# Reading a nanobody interface on a sulfur carrier protein

The surface this nanobody covers is mostly loops, with a short stretch of helix, and it mixes charged side chains with a few hydrophobic ones. It belongs to the molybdopterin synthase sulfur carrier subunit from Candidatus Hadarchaeia, and the sequence may represent just one domain. Every structure and binding effect here is computed, and however believable, none has been measured.

Target sequence: MKIKVTFYTRLKEFTGEAQTTVELEENGTVLDLMKKLAEKYGKPFEEYVLDPNQGIKPYIKVVAKAPATGEKLKDGSSVSILLDTDAFLKGRKEVEIYPIIGGG

Starting nanobody: QVQLVESGGGLVQAGGSLRLSCAASGYTYSILIMGWYRQAPGKERELVAGIGRRSGYTYYADSVKGRFTISRDNAKNTVYLQMNSLKPEDTAVYYCAARSYGSSGYNYWGQGTQVTVSS

Here is the predicted structure of the unmutated complex.
Amino acid sequence: MKIKVTFYTRLKEFTGEAQTTVELEENGTVLDLMKKLAEKYGKPFEEYVLDPNQGIKPYIKVVAKAPATGEKLKDGSSVSILLDTDAFLKGRKEVEIYPIIGGG
Amino acid sequence: QVQLVESGGGLVQAGGSLRLSCAASGYTYSILIMGWYRQAPGKERELVAGIGRRSGYTYYADSVKGRFTISRDNAKNTVYLQMNSLKPEDTAVYYCAARSYGSSGYNYWGQGTQVTVSS
């Protein structure tokens, strides 16, 4: 499956681009996505977004761009969904990644 | 260290049901995902169903969606696979598997349990 990824704020400094596309297996997770991105963009990106014990740094948020209607994830929400590290991405087309530090 | 112990396999007629259980012991909060793989003779292993330990978000292979249900009991460190409307093509060894945060893939495996579906 192909996932379009949009980077915000300081993440663009590590990637040099606002968007990319990642190919994952159908059983790919948020963690798999982040590891693929780390392979692509290298060690500075990896150290900024990954934690060897927690998977993803707590200040990194991954949000699904859900359809306006009909789709529900872990809390019954159908609009925008904050994805946990262990979330499967099957059925997703787009995600956004934010570093949320200090300002929320 | 995590040990995974499966139970619930056996022989069943087509259209029947089985419930597999996988109890995890010795693991810590580091387990990210638990799931069930299967391997039929002459085929590669495939992830059949998975569940996030914290989120509860599930995955199903297309071949089992609507027939199989994965669930969890975090108090018992156990996941279940309810298999309904079984078909002969579901015949395989079913493996419980777990993935930790520090791993690039599923790094803990059970011994496997045979599921045989006769016509």

Residues are numbered sequentially along each chain, without an antibody numbering scheme. The binder's CDR1 and CDR2 lie over the target's D86, A87 and F88, while CDR3 reaches toward the helix bearing target D32 and K35. Each variant is built on and compared with the current lead, the best design so far, beginning with the starting nanobody.

## 1. What does an acid do at position 104?

S104D leaves predicted binding about the same. The CDR3 serine only grazes target K35, whereas aspartate forms a salt bridge with it. Exposed charge pairs often gain little over contact with water, which may explain the result. The mutation is not kept.

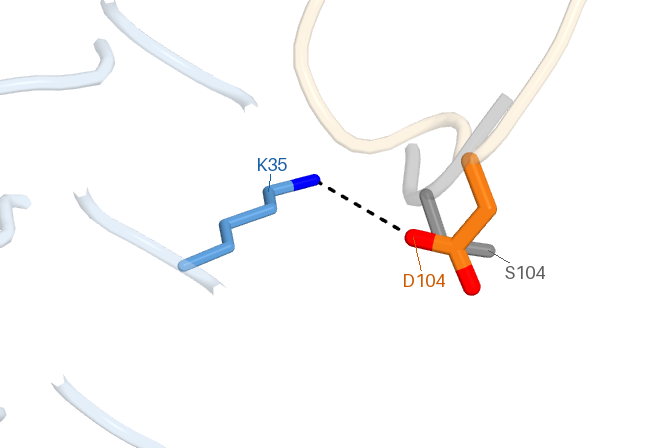
Binder S104D beside target K35, with the old side chain gray, the new one orange and target residues blue. These views use one predicted model apiece and draw its polar contacts as dashes; the description keeps to bonds found in a majority of the models.

## 2. Can CDR3 take two smaller side chains?

S103G/Y106Q is predicted to weaken binding sharply. In the lead, S103 makes a backbone hydrogen bond with target K35, and Y106 brushes target F88. The variant cannot be placed reliably on the target. Glycine may loosen the loop, or the aromatic ring may be missed.

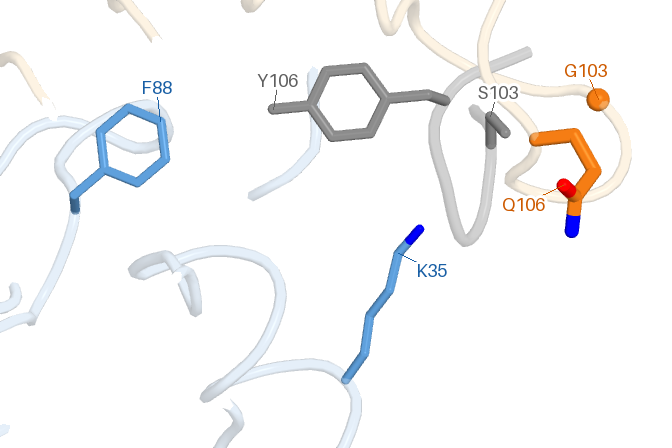
S103G/Y106Q laid onto the earlier design's pose, with target K35 and F88.

## 3. How does aspartate compare with tyrosine at 59?

With Y59D, the modelled interaction gets much weaker. This CDR2 tyrosine rests against target E26, N27, F88 and K90, and without it no dependable binding arrangement emerges. Aspartate probably cannot cover the same area, and it brings negative charge near E26.

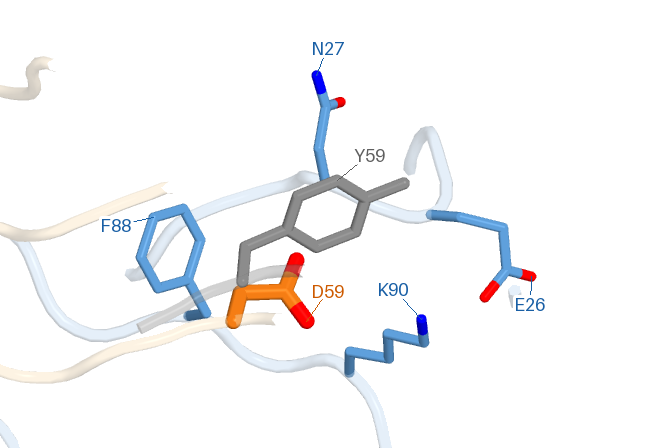
Y59D with target E26, N27, F88 and K90.

## 4. What happens with branched residues at 32 and 50?

L32V/G50T is a far poorer predicted binder, with an uncertain position on the target. In the lead, L32 of CDR1 nestles against target L31, T85 and D86, while G50 of CDR2 just reaches target F88. Valine shortens the first side chain and threonine may crowd the second site, but their effects cannot be separated.

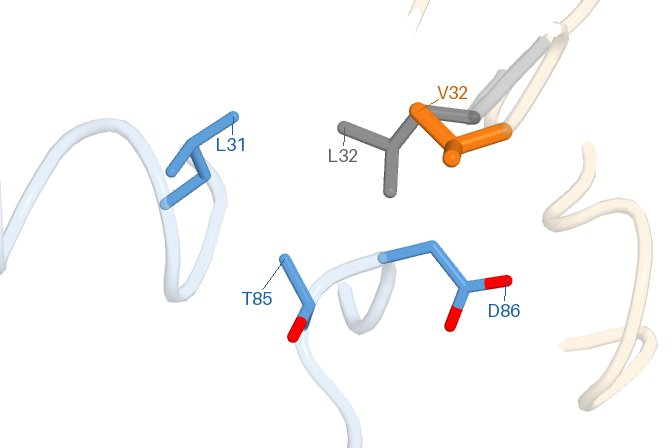
L32V laid onto the earlier design's pose, with target L31, T85 and D86.

## 5. How does CDR2 respond to changes at 55 and 57?

S55V/Y57H is predicted to be harmful. The lead's S55 hydrogen-bonds to target D86 through both backbone and side chain, and Y57 leans on target A87. Valine has no hydroxyl to offer the aspartate, a possible cause, though histidine may contribute and the variant's own contacts are unresolved.

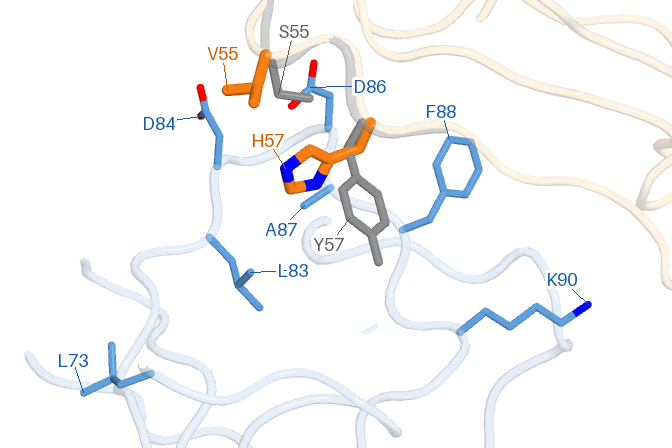
S55V/Y57H near target D84, D86, A87 and F88.

## 6. Does arginine suit position 59?

Y59R is predicted to weaken binding greatly. Arginine could in principle pair with target E26, but no convincing complex appears. A flexible, charged chain seems a poor substitute for the ring that lies against target N27 and F88.

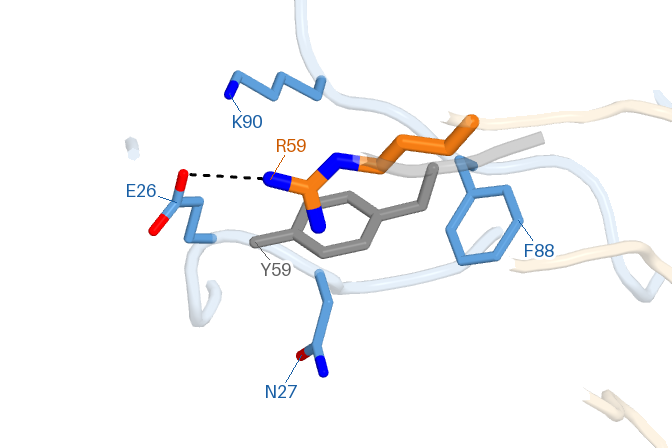
Y59R with target E26, N27, F88 and K90.

## 7. What do small additions within CDR3 do?

S100T/G102S is predicted to strengthen binding, and it becomes the current lead. Position 100 has no steady target contact before or after. Position 102 exchanges a faint touch on target P52 for one on target K35. These contacts do not explain the gain. The loop may be stiffer, but neither mutation can be credited alone.

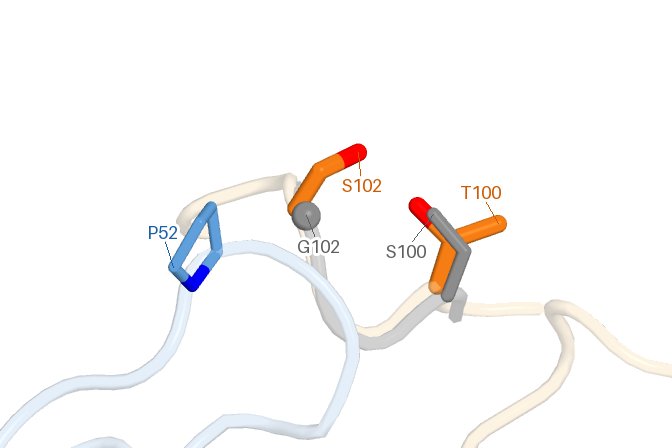
S100T/G102S with target P52.

## 8. How does lysine fare at 59?

Y59K makes the modelled interaction far weaker than the new lead's, leaving the placement in doubt. Like arginine, lysine lacks the broad aromatic face that tyrosine presents to target F88 and its neighbours. It may also repel target K90.

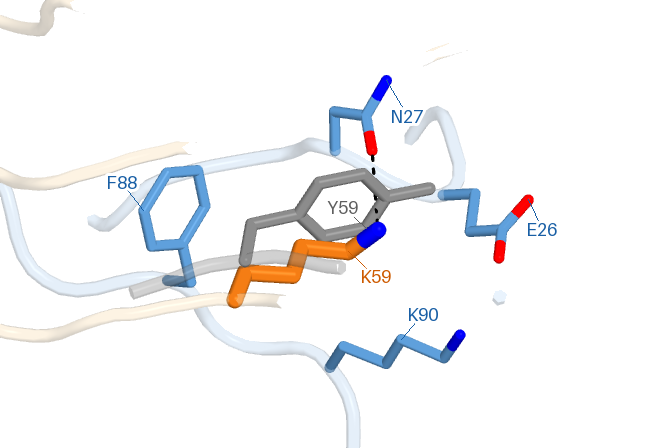
Y59K with target E26, N27, F88 and K90.

## 9. What does aspartate at 104 do in the altered loop?

S104D again makes no appreciable difference to predicted binding. Here the serine lightly touches target D32 and K35, and the aspartate holds no steady contact. With or without a salt bridge, this mutation seems to add little, and serine stays.

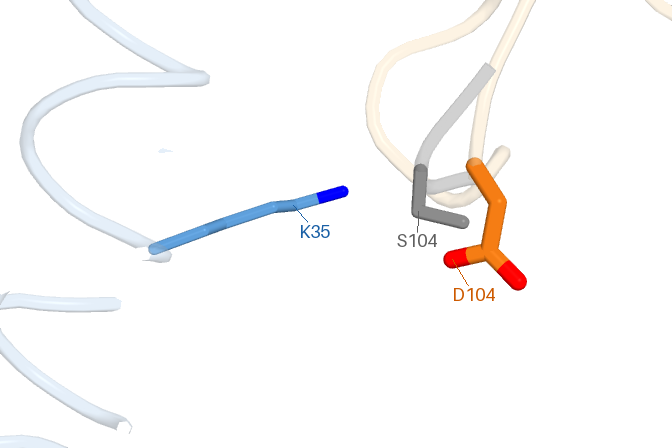
S104D in the altered CDR3, with target K35.

## 10. How do polar replacements at 50 and 59 behave?

G50N/Y59E is predicted to be very harmful, and no clear binding geometry remains. Asparagine adds bulk beside target F88, while glutamate replaces the ring spanning target E26, N27, F88 and K90. Earlier results suggest that losing tyrosine could be enough, so this says little about position 50.

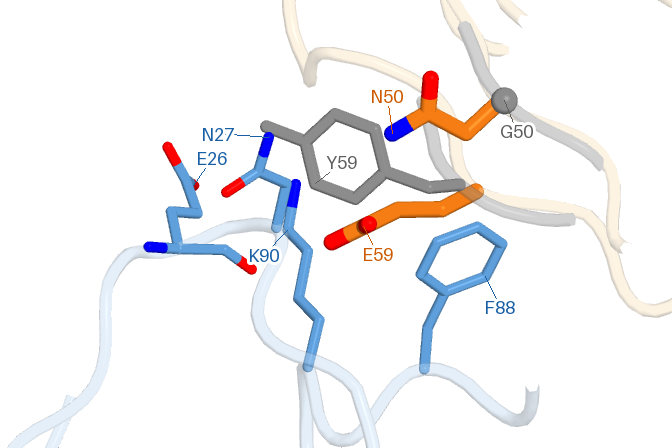
G50N/Y59E with target E26, N27, F88 and K90.

## 11. What if position 99 turns hydrophobic?

R99L is a much poorer predicted binder. R99 in CDR3 forms a salt bridge with target D32, despite sitting near the positive charge of target K35. Leucine removes both attraction and repulsion, and the model no longer settles on an arrangement. The attraction seems to matter more.

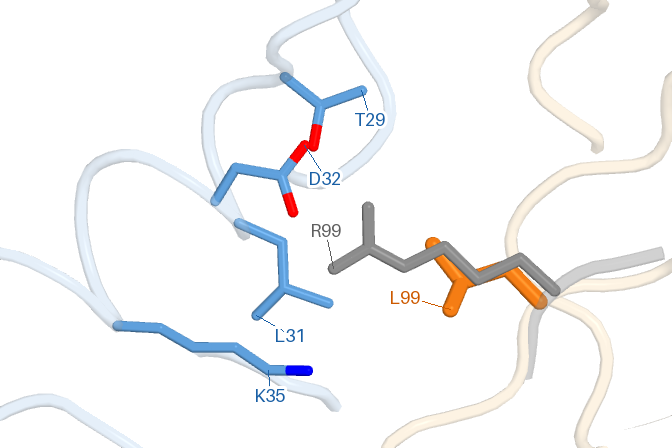
R99L with target T29, L31, D32 and K35.

## 12. What follows from trimming 57 and 99 together?

Y57F/R99A is predicted to weaken binding severely, with no trustworthy placement. Phenylalanine retains the ring that lay against target A87, but alanine cannot pair with target D32. Given the leucine result, position 99 is the likelier cause.

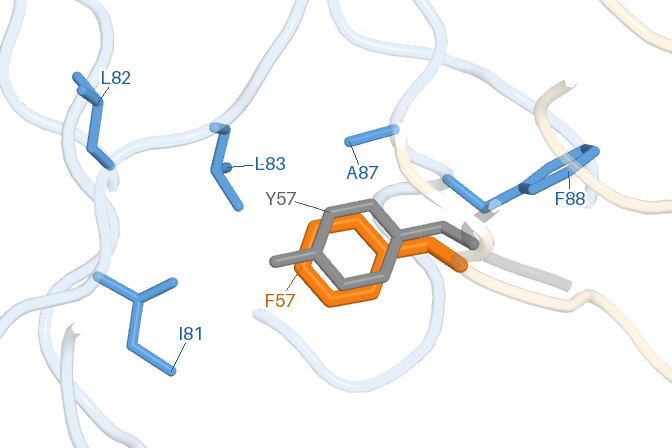
Y57F near target L82, A87 and F88.

## 13. What does reversing the charge at 99 do?

Under R99D, the modelled interaction gets much weaker. Aspartate might have attracted target K35, but it would also face target D32, arginine's former partner. No reliable complex forms, consistent with this site needing a long, positive side chain.

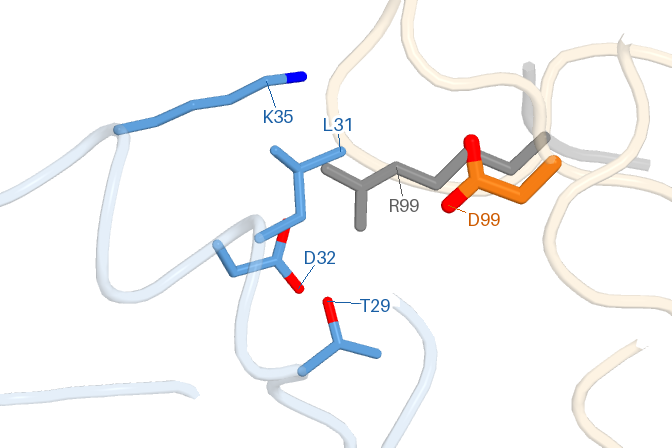
R99D with target T29, L31, D32 and K35.

## 14. How do arginine at 51 and tyrosine at 99 combine?

I51R/R99Y is predicted to be harmful, and its contacts are uncertain. I51 in CDR2 only skims target F88 in the lead. Tyrosine at 99 cannot make the salt bridge to target D32, and adding arginine elsewhere does not make up the loss, though either mutation could contribute.

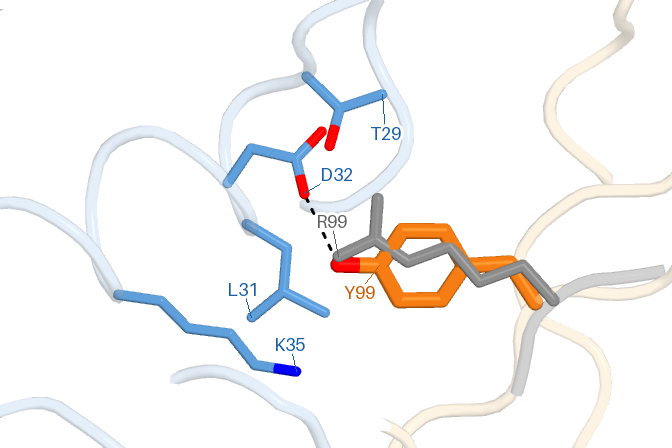
R99Y with target T29, L31, D32 and K35.

## 15. What do arginine at 57 and isoleucine at 103 bring?

Y57R/S103I is predicted to be harmless but no improvement, so it is not kept. R57 still lies against target A87 and gains a salt bridge to target E71, perhaps offset by nearby target R92. I103 preserves the backbone hydrogen bond with target K35, which evidently does not require serine.

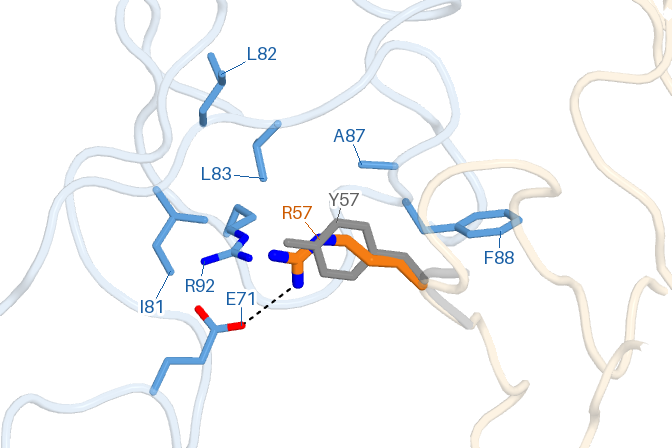
Y57R with target E71, A87, F88 and R92.

## 16. How do threonine at 32 and histidine at 55 fit?

L32T/S55H leaves the modelled interaction roughly as strong, and the lead stands. T32 gives up leucine's packing and only grazes target D86. H55 trades serine's bonds to D86 for a hydrogen bond and packing with target D84.

Elsewhere, binder Y57 gains contact with D86, binder R54 loses its backbone bond to D86, and binder I33 leaves target T29. Gains and losses may cancel. Since position 32 can shrink here, G50T looks the likelier problem in variant 4.

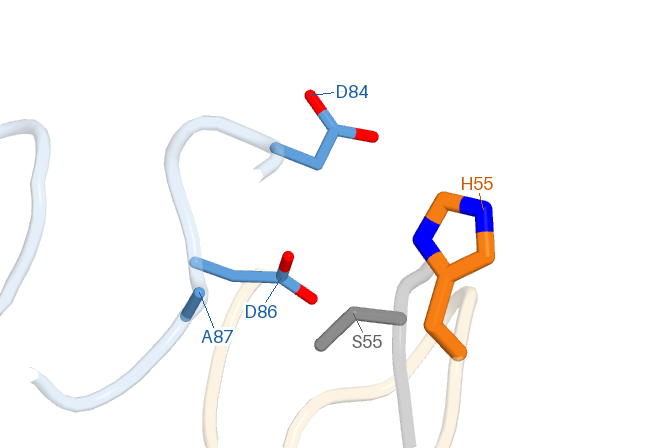
S55H with target D84, D86 and A87.

## 17. Is there room for side chains at 50 and 52?

G50R/G52N is a far poorer predicted binder that finds no definite position. Both CDR2 glycines lie just within reach of target F88, and G52 also of target D86. Larger residues may obstruct this close approach or distort the loop.

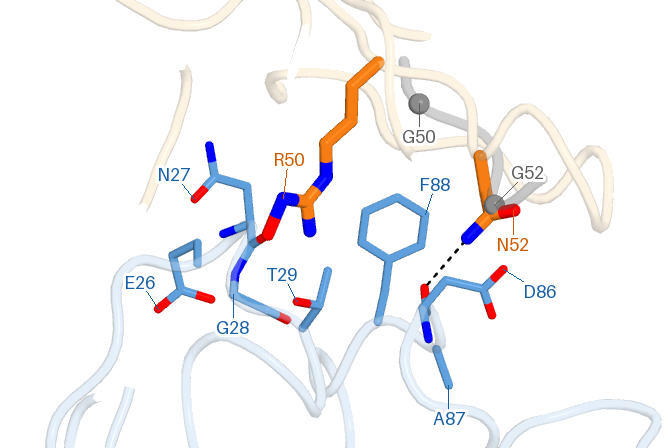
G50R/G52N near target T29, D86, A87 and F88.

## 18. How does serine compare with tyrosine at 57?

Y57S is predicted to strengthen binding greatly, and it becomes the current lead. Serine keeps the contact with target A87 and adds a hydrogen bond to the backbone of target F88. Its short side chain apparently puts a hydroxyl where tyrosine's distant one cannot go.

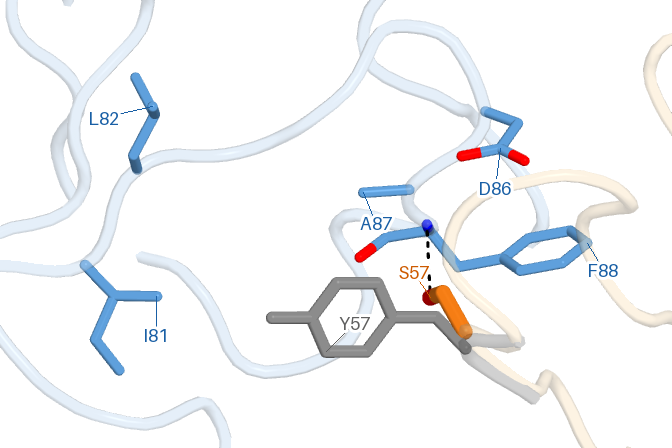
Y57S with target D86, A87 and F88.

## 19. How does valine compare with serine at 57?

S57V is predicted to weaken binding, so serine stays. Valine sits against target A87 and F88 but loses the hydrogen bond to F88's backbone. That suggests serine's advantage comes from its hydroxyl as well as its size.

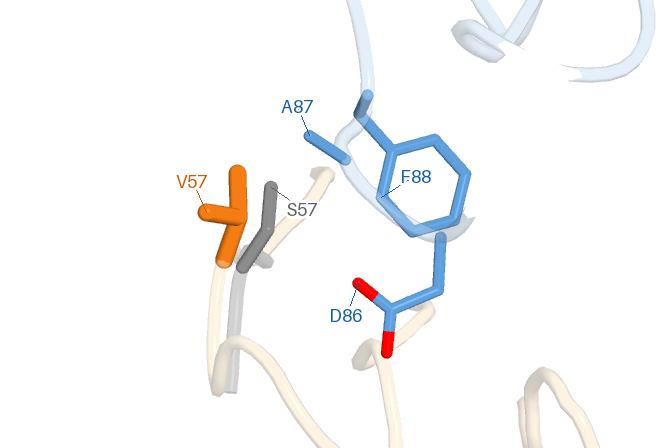
S57V with target D86, A87 and F88.

## What does this target want from a binder?

The best design carries Y57S/S100T/G102S. It is a far better predicted binder than the start, although its modelled interface is only moderately confident.

Final nanobody: QVQLVESGGGLVQAGGSLRLSCAASGYTYSILIMGWYRQAPGKERELVAGIGRRSGSTYYADSVKGRFTISRDNAKNTVYLQMNSLKPEDTAVYYCAARTYSSSGYNYWGQGTQVTVSS

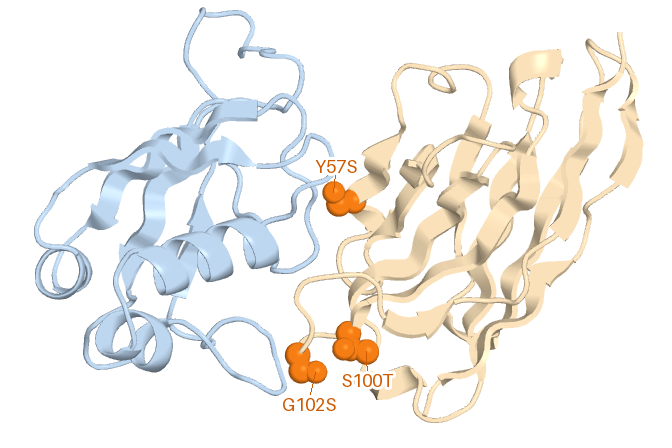
The final complex, with the target pale blue, the binder pale orange and side chains that differ from the start as orange spheres.

The predictions favor tyrosine at binder position 59, spread across target E26, N27, F88 and K90, and arginine at 99, paired with target D32. At 57 they favor serine, a small donor that reaches the backbone of target F88. In CDR3 they favor T100 and S102 together, for reasons the contacts leave open.

Around these, binder residues 53 to 55 make backbone hydrogen bonds with target D86. Binder R54 and D62 pair with target D84 and K90 respectively, while binder L32, I33 and Y101 supply packing. Most of these supporting positions were never varied.

The predictions argue against charged residues at 59, losing the positive charge at 99 and, less certainly, enlarging the glycines at 50 and 52. Variants with new salt bridges from 57 or 104 show no predicted gain, so an extra charge pair at these sites is not reason enough to mutate.